# Editing a minibinder against a DUF427 domain-containing protein

Our target is a DUF427 domain-containing protein: MKAIWNDIVLAESDDTVVVEGNHYFPPESLNENYLQTSDHRTTCPWKGRAHYYDLVENGTRAENAAWYYPDPSDEASEIKDHVAFYTSQVEVTE

We start from this minibinder: MLERAKEISKEIISLAIKSTPKTFDKEKARKLIRELLELAKKAPKEEKEAYKKLLEKLIGKGEPQEGSISEGIGKMAKKEYKEVFGKDIQ

The two are predicted to dock like this:
């Protein structure tokens, strides 16, 4: 699986976890040079509190286009620190 | 009983985890939520808090991720709660 934004490979892994139809990329597969932490948060009762990244490349920014769960509930422990992307902004493909 | 309610909660979460927004069986989820609510309505006083916690787990607190299955479950649970209890959940 690859996550591609503005022709940049943000993540690539054969070990993504699929939850609710989203591919969650292992933290070691991320290209962190293009990720900035965001203060945006959402809450899922069984996945936990989602933290967000903005995607940044030179003068281009996609706000809150990626999320992860640093402290997931037991039901979602498999995706701890794994990153998913909004497919409206990021191409997720094999 | 409370054990059945816990099983229903786990089944709803499992259904969500295994589905996409397009494949999520909303009608199955609605029926499971309704069964949970009917059990909560009949629950003895000493179990009311446990049922409340199960319902809060489905509805959630804070701002949901827009368009998620969990957002849909929370909205569905609020609607079904009003139908069973005749009032909005507080």
């Amino acid at each position: 699986m690859k996550a591609i934004w503005n022709d940049i490979v943000l993540a690539e892994s054969d070990d993504t976890v699929v939850v609710e139809g989203n591919h969650y990329f292992p933290p070691e597969s991320l290209n962190e040079n293009y990720l900035q932490t965001s203060d945006h948060r959402t809450t899922c009762p069984w996945k936990g509190r989602a933290h967000y990244y903005d995607l940044v490349e030179n003068g281009t920014r996609a706000e809150n286009a990626a999320w992860y769960y640093p402290d997931p509930s037991d039901e979602a422990s498999e995706i701890k620190d794994h990153v998913a992307f909004y497919t409206s902004q990021v191409e997720v493909t094999e | 009983m409370l054990e059945r309610a816990k099983e229903i909660s786990k089944e709803i979460i499992s259904l969500a985890i295994k589905s996409t927004p397009k494949t999520f069986d909303k009608e199955k989820a609605r029926k499971l939520i309704r069964e949970l609510l009917e059990l909560a309505k009949k629950a003895p006083k000493e179990e009311k808090e446990a049922y409340k916690k199960l319902l809060e787990k489905l509805i959630g607190k804070g701002e949901p991720q827009e368009g998620s299955i969990s957002e849909g479950i929370g909205k569905m649970a609020k609607k079904e709660y009003k139908e069973v209890f005749g009032k909005d959940i507080q």

Every structure and change in binding here comes from computer prediction, with nothing measured in a lab.

## Step 1: Ile69 to Leu and Ser70 to Phe

We begin in the binder's fourth helix, changing Ile69 to Leu and Ser70 to Phe. The isoleucine rests against target Glu20, and the serine against target Pro45.

Predicted affinity decreases, and the binder can no longer be placed reliably. Perhaps the phenyl ring is too bulky, though either edit could be responsible. The starting design remains the current lead.

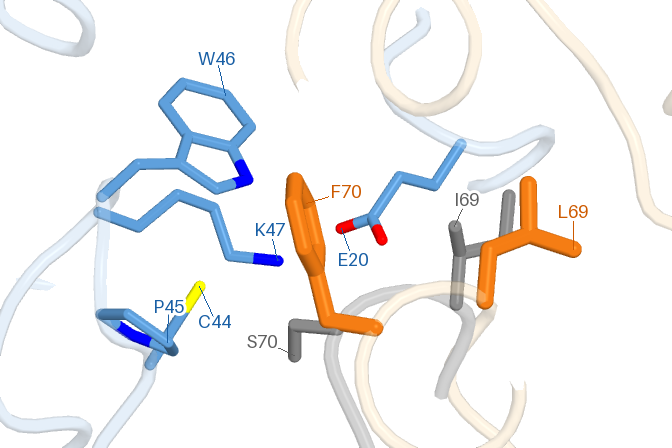
Ile69 to Leu and Ser70 to Phe, with old side chains in gray, new ones in orange, and target residues including Glu20, Pro45 and Trp46 in blue. Dashes in these pictures mark polar contacts in a single prediction; the text counts only contacts that most of the models share.

## Step 2: Glu63 to Gly

Next, in a binder loop, we change Glu63 to Gly. The glutamate's backbone hydrogen-bonds to the backbone of target Thr43.

The edit is predicted to be harmless. That bond survives, presumably because it needs no side chain, but the pose shifts. Binder Lys57 gains contacts with target Pro45 and Trp46, and binder Pro64 meets target Ala50. Meanwhile, binder Gln65 loses its packing against target Thr42 and its hydrogen bonds to target Tyr52 and Tyr86. Gains and losses may cancel, and we keep Glu63.

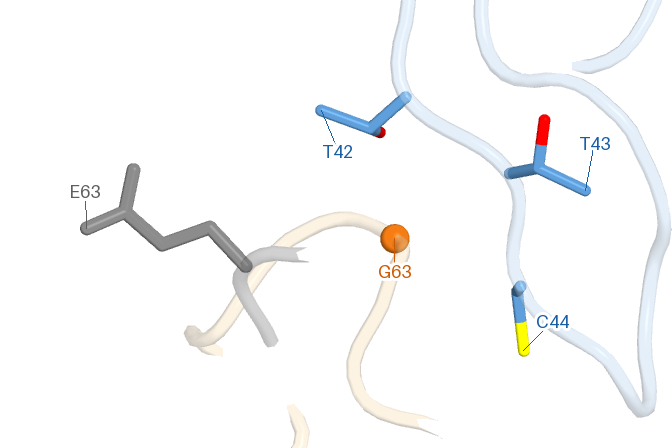
Glu63 to Gly beside target Thr42, Thr43 and Cys44, with the old binder laid onto the new pose.

## Step 3: Pro64 to Met

One position along, we change binder Pro64 to Met. The proline only grazes target Thr42 and Thr43.

Predicted affinity increases. Met64 lies against target Pro45, binder Glu63 now packs against target Thr42, and binder Ser70 gains hydrogen bonds to target Glu20, although binder Gln65 leaves Thr42. A flexible, nonpolar side chain plausibly reaches surface that proline cannot, and removing the ring may let the loop settle. This becomes the current lead.

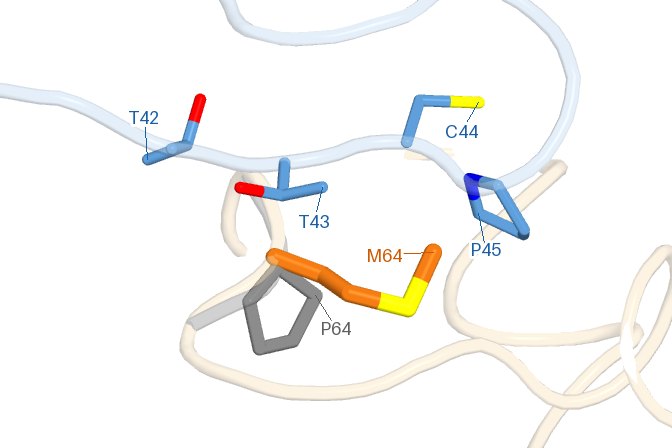
Pro64 to Met beside target Thr42, Thr43, Cys44 and Pro45.

## Step 4: Ile13 to Val and Ile17 to Val

In the binder's first helix, we shorten both Ile13 and Ile17 to Val. Both lean on target Trp46, and Ile17 also hydrogen-bonds to target Glu20, backbone to backbone.

The pair is predicted to be harmful. The valines keep those contacts, but binder Ser70 loses a backbone hydrogen bond with target Glu20. With one carbon fewer each, they may fit the tryptophan less snugly. Both isoleucines stay.

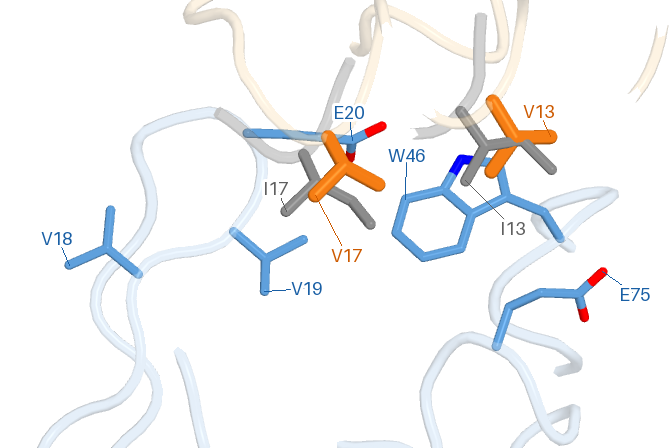
Ile13 to Val and Ile17 to Val near target Glu20, Trp46 and Glu75.

## Step 5: Ile13 to Asn

Now we change only binder Ile13, which sits against target Trp46, to Asn.

Predicted affinity decreases, and the binding pose becomes uncertain. Asparagine is polar, so it is probably a poor substitute for hydrocarbon beside an aromatic ring. We keep Ile13.

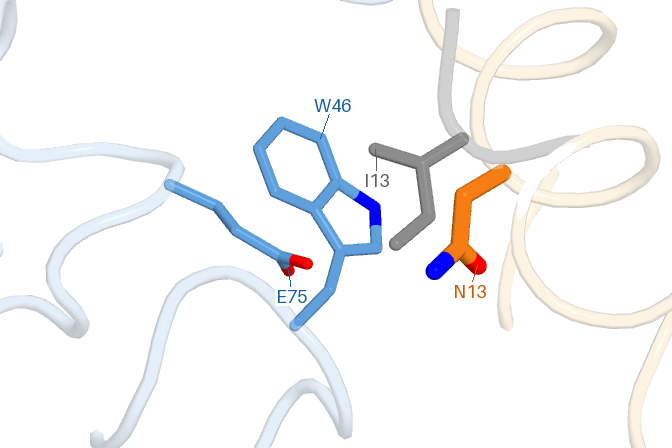
Ile13 to Asn with target Trp46 and Glu75.

## Step 6: Thr20 to Ser and Glu66 to Lys

Here are two binder loop edits, Thr20 to Ser and Glu66 to Lys. The threonine touches target Gly21, while the glutamate has no consistent partner on the target.

Together they are predicted to be helpful, and both join the current lead. Ser20 just brushes target Glu20 and Gly21, and Lys66 makes no lasting contact, so the contacts don't explain the gain. The charge reversal might suit this acidic target, but we cannot separate the edits.

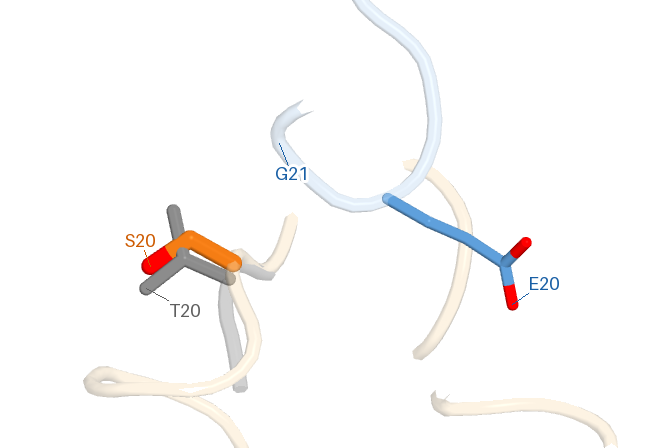
Binder Thr20 to Ser beside target Glu20 and Gly21.

## Step 7: Ser19 to Lys and Ile69 to Asn

We now change binder Ser19 to Lys and Ile69 to Asn. The loop serine shares a backbone hydrogen bond with target Gly21, and the helical isoleucine lies along target Glu20.

Predicted affinity decreases sharply, leaving no trustworthy pose. Asparagine may give up packing against the glutamate's carbon stem, or lysine may crowd the loop. Neither edit is kept.

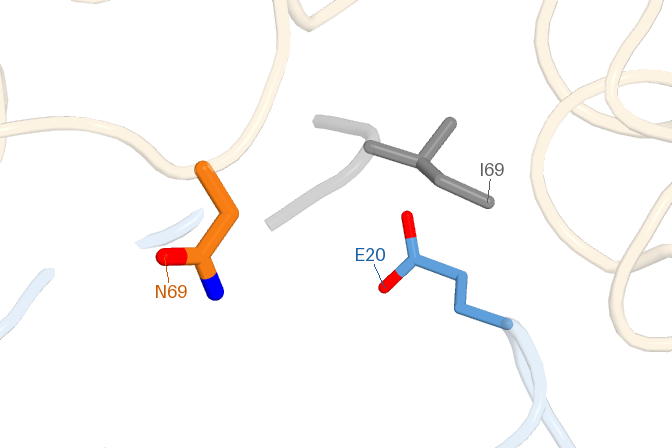
Ile69 to Asn beside target Glu20, with the variant laid onto the earlier design's pose.

## Step 8: Ile17 to Val and Ser20 to Met

This step pairs binder Ile17 to Val with Ser20 to Met. Ile17 contacts target Trp46 and the backbone of target Glu20, while Ser20 skims target Glu20 and Gly21.

The combination is predicted to be very harmful, and we discard it. The binder's placement is too uncertain to read contacts. Valine may loosen the packing, and methionine may be too long for this loop, but neither is tested alone.

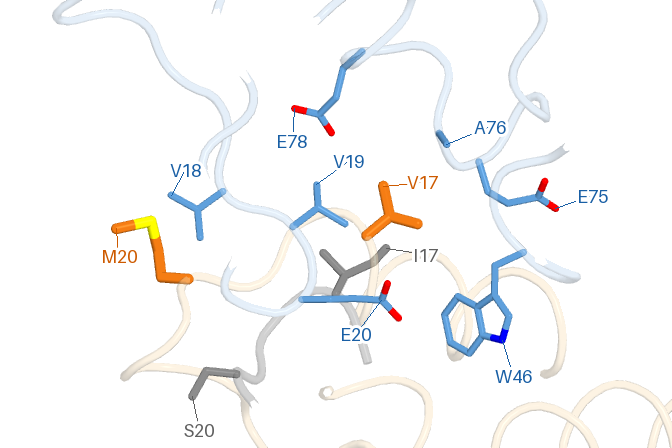
Ile17 to Val and Ser20 to Met near target Val19, Glu20, Trp46 and Glu75.

## Step 9: Ile17 to Arg and Gln65 to Trp

What about binder Ile17 to Arg with Gln65 to Trp? Ile17 still engages target Trp46 and Glu20. Gln65, in a loop, hydrogen-bonds to target Tyr52 and Tyr86 and nestles against target Trp67 and Tyr86.

We see a large decrease in predicted affinity, with no dependable pose. Arginine puts charge into a nonpolar contact, and tryptophan cannot reproduce glutamine's amide bonding. Either could account for the loss, and the current lead stands.

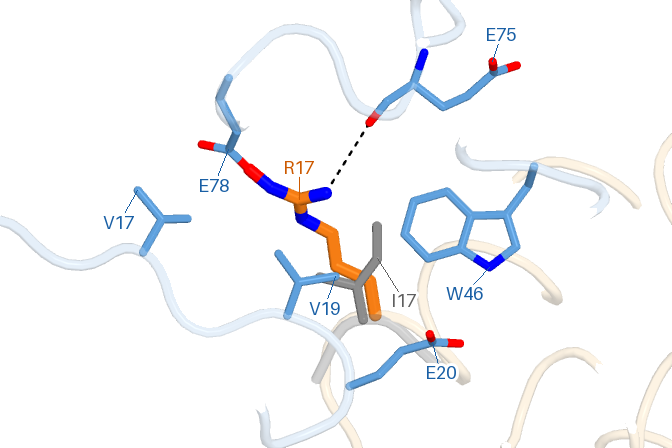
Binder Ile17 to Arg near target Glu20, Trp46, Glu75 and Glu78.

## Step 10: Ser70 to Gln

Back in the fourth helix, we change binder Ser70 to Gln. In the current lead, this serine hydrogen-bonds to target Glu20 and Trp46.

Predicted affinity decreases steeply. Gln70 presses against target Cys44 and Trp46, but the hydrogen bonds are gone. Being polar seems insufficient here: the longer side chain probably overshoots partners that a short hydroxyl just reaches. Serine stays.

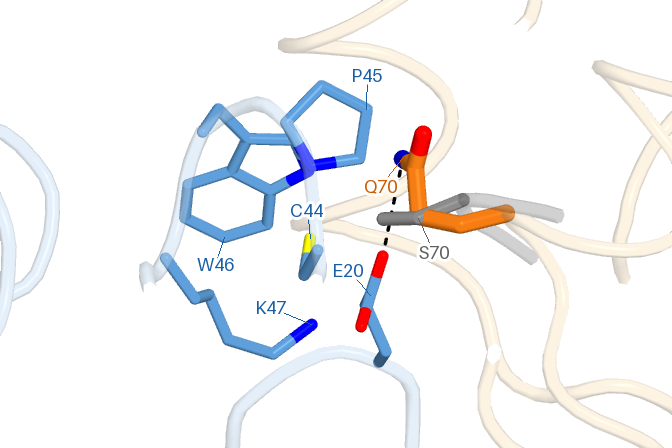
Ser70 to Gln among target Glu20, Cys44, Pro45 and Trp46.

## Step 11: Glu71 to Tyr

Next door, we change binder Glu71 to Tyr. The glutamate makes no sustained contact with the target.

Predicted affinity is essentially unchanged. Tyrosine finds no partner either, which suggests that this position lies outside the working interface. We leave Glu71 in place.

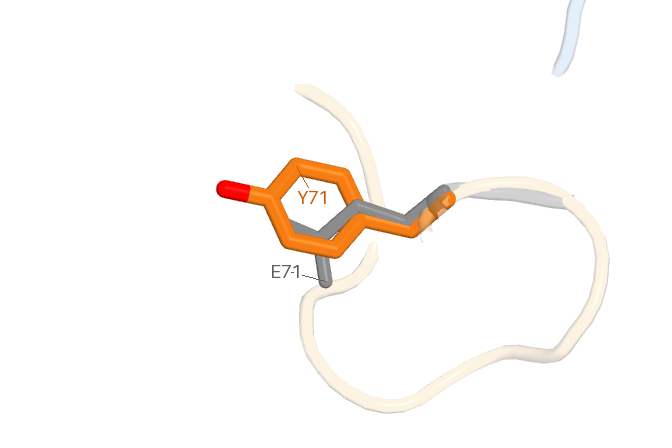
Glu71 to Tyr, with no target residue close enough to draw.

## Step 12: Glu56 to Arg and Gly74 to Ala

We change Glu56 to Arg in the binder's third helix and Gly74 to Ala in its fourth. Glu56 lightly touches target Pro45, and Gly74 has no regular target contact.

Predicted affinity increases, so we carry both forward. The contacts stay as they were and offer no explanation. Alanine generally favors a helix more than glycine does, and arginine may complement the target's net negative charge, so either could contribute.

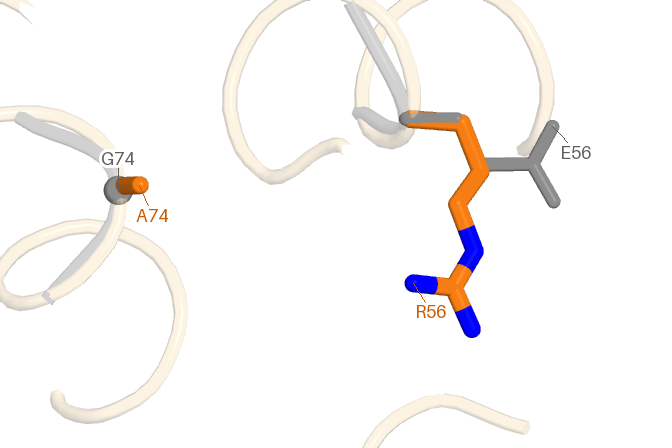
Glu56 to Arg and Gly74 to Ala, with no target residue near enough to show.

## Step 13: Gln65 to Asn and Ser70 to Pro

Now take binder Gln65 to Asn and Ser70 to Pro. Gln65 engages target Tyr52, Trp67 and Tyr86, while Ser70 hydrogen-bonds to target Glu20 and Trp46.

These edits are predicted to be severely harmful, and no clear pose emerges. The shorter amide may fall short of the tyrosines. Proline lacks both a hydroxyl and a backbone amide hydrogen, so it may undo the serine's bonding. We drop both.

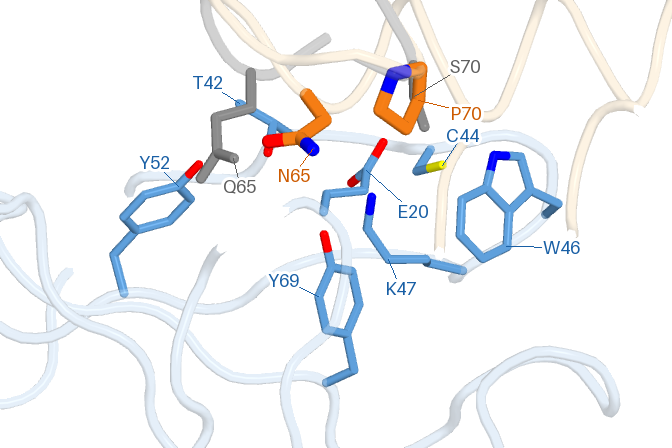
Gln65 to Asn and Ser70 to Pro near target Glu20, Trp46 and Tyr52, with the variant laid onto the earlier design's pose.

## Step 14: Ser70 to Tyr

This time we change only binder Ser70, the hydrogen-bond partner of target Glu20 and Trp46, to Tyr.

The decrease in predicted affinity is large, and the binder's position is unresolved. Tyrosine retains a hydroxyl but carries it at the end of a ring, for which there is probably no room. The current lead keeps its serine.

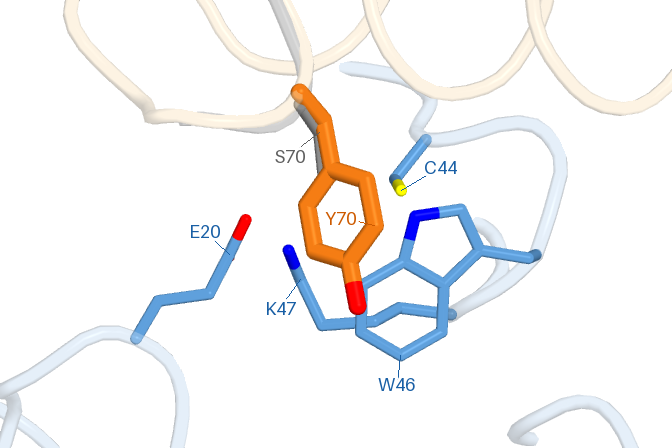
Ser70 to Tyr near target Glu20, Cys44 and Trp46, with the variant laid onto the earlier design's pose.

## Step 15: Arg56 to Tyr

Returning to the third helix, we change binder Arg56 to Tyr. The arginine makes only glancing contact with target Pro45.

This swap is predicted to be harmless but brings no gain, so Arg56 stays. Tyrosine touches Pro45 just as faintly. We can infer that a positive charge here is not essential.

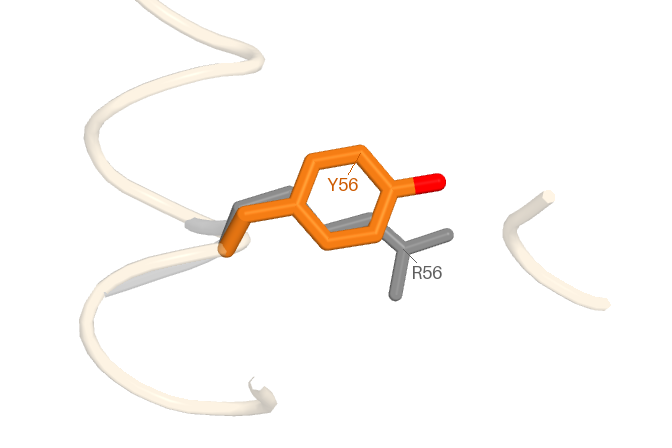
Arg56 to Tyr, with no target residue within drawing range.

## Step 16: Lys61 to Asp and Ile89 to Phe

We change binder Lys61 to Asp and Ile89 to Phe, both in loops. Lys61 scarcely reaches target Thr43, and Ile89, near the chain's end, has no stable target contact.

The pair is predicted to be helpful and enters the current lead. Neither new residue holds a contact with the target, so the interface doesn't tell us why. An indirect effect on the binder's own shape is possible.

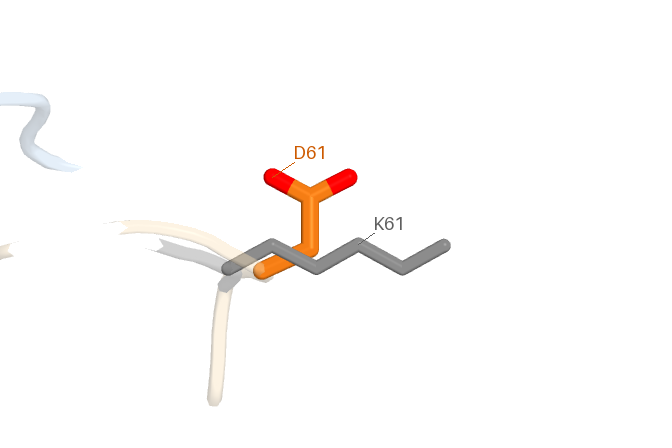
Lys61 to Asp, with no target residue close enough to appear.

## Step 17: Ile69 to Lys and Ser70 to Arg

Here we change binder Ile69 to Lys and Ser70 to Arg. Ile69 rests on target Glu20, and Ser70 hydrogen-bonds to that glutamate and to target Trp46.

Predicted affinity decreases greatly, and the pose is unreliable. Positive charges beside a glutamate sound attractive, but these long side chains probably disrupt a close fit. We keep neither.

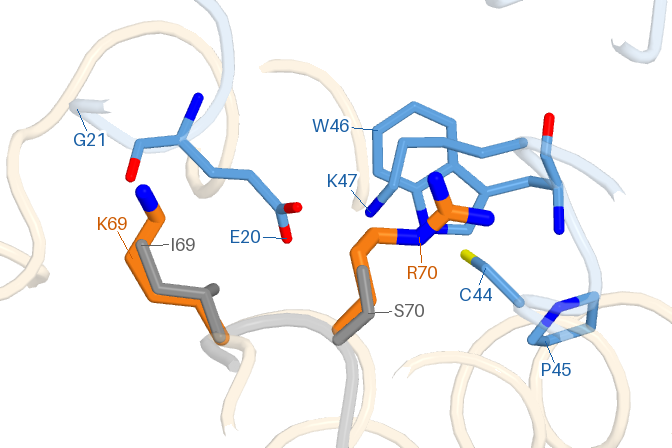
Ile69 to Lys and Ser70 to Arg near target Glu20, Pro45 and Trp46, with the variant laid onto the earlier design's pose.

## What this target wants from a binder

The best design is the current lead from step 16. It carries Thr20 to Ser, Glu56 to Arg, Lys61 to Asp, Pro64 to Met, Glu66 to Lys, Gly74 to Ala and Ile89 to Phe. Its predicted affinity is far above the starting design's, and its interface is modelled with confidence.

Here is its sequence: MLERAKEISKEIISLAIKSSPKTFDKEKARKLIRELLELAKKAPKEEKEAYKKLLRKLIGDGEMQKGSISEGIAKMAKKEYKEVFGKDFQ

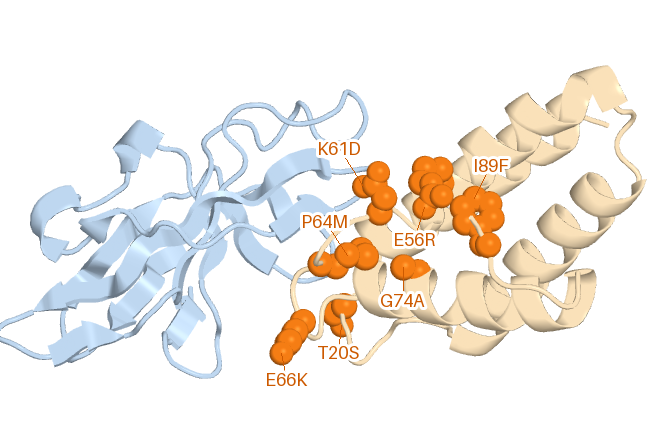
The whole final complex, with the target in pale blue, the binder in pale orange and side chains that differ from the start as orange spheres.

The predictions favor nonpolar packing around the target's Pro45 and Trp46 loop, with binder Ile13 and Ile17 on the tryptophan and Met64 on the proline. Binder Lys57 also lies against Trp46 and forms a salt bridge with target Glu75, though no step tests it.

They also favor polar side chains of a particular length. Binder Ser70 hydrogen-bonds to target Glu20 and Trp46, while binder Ile69 packs against that same glutamate. Every variant replacing this serine lowers predicted affinity. Binder Gln65 reaches target Tyr52, Trp67 and Tyr86, although it, like Ile69, is edited only in pairs. Backbone hydrogen bonds join binder Ile17, Ser19 and Glu63 to target Glu20, Gly21 and Thr43, respectively.

The predictions argue against long or bulky residues at binder position 70, asparagine at 13, and trimming both first-helix isoleucines. They favor keeping this core intact and exploring its edges, where several paired edits help without adding direct contacts.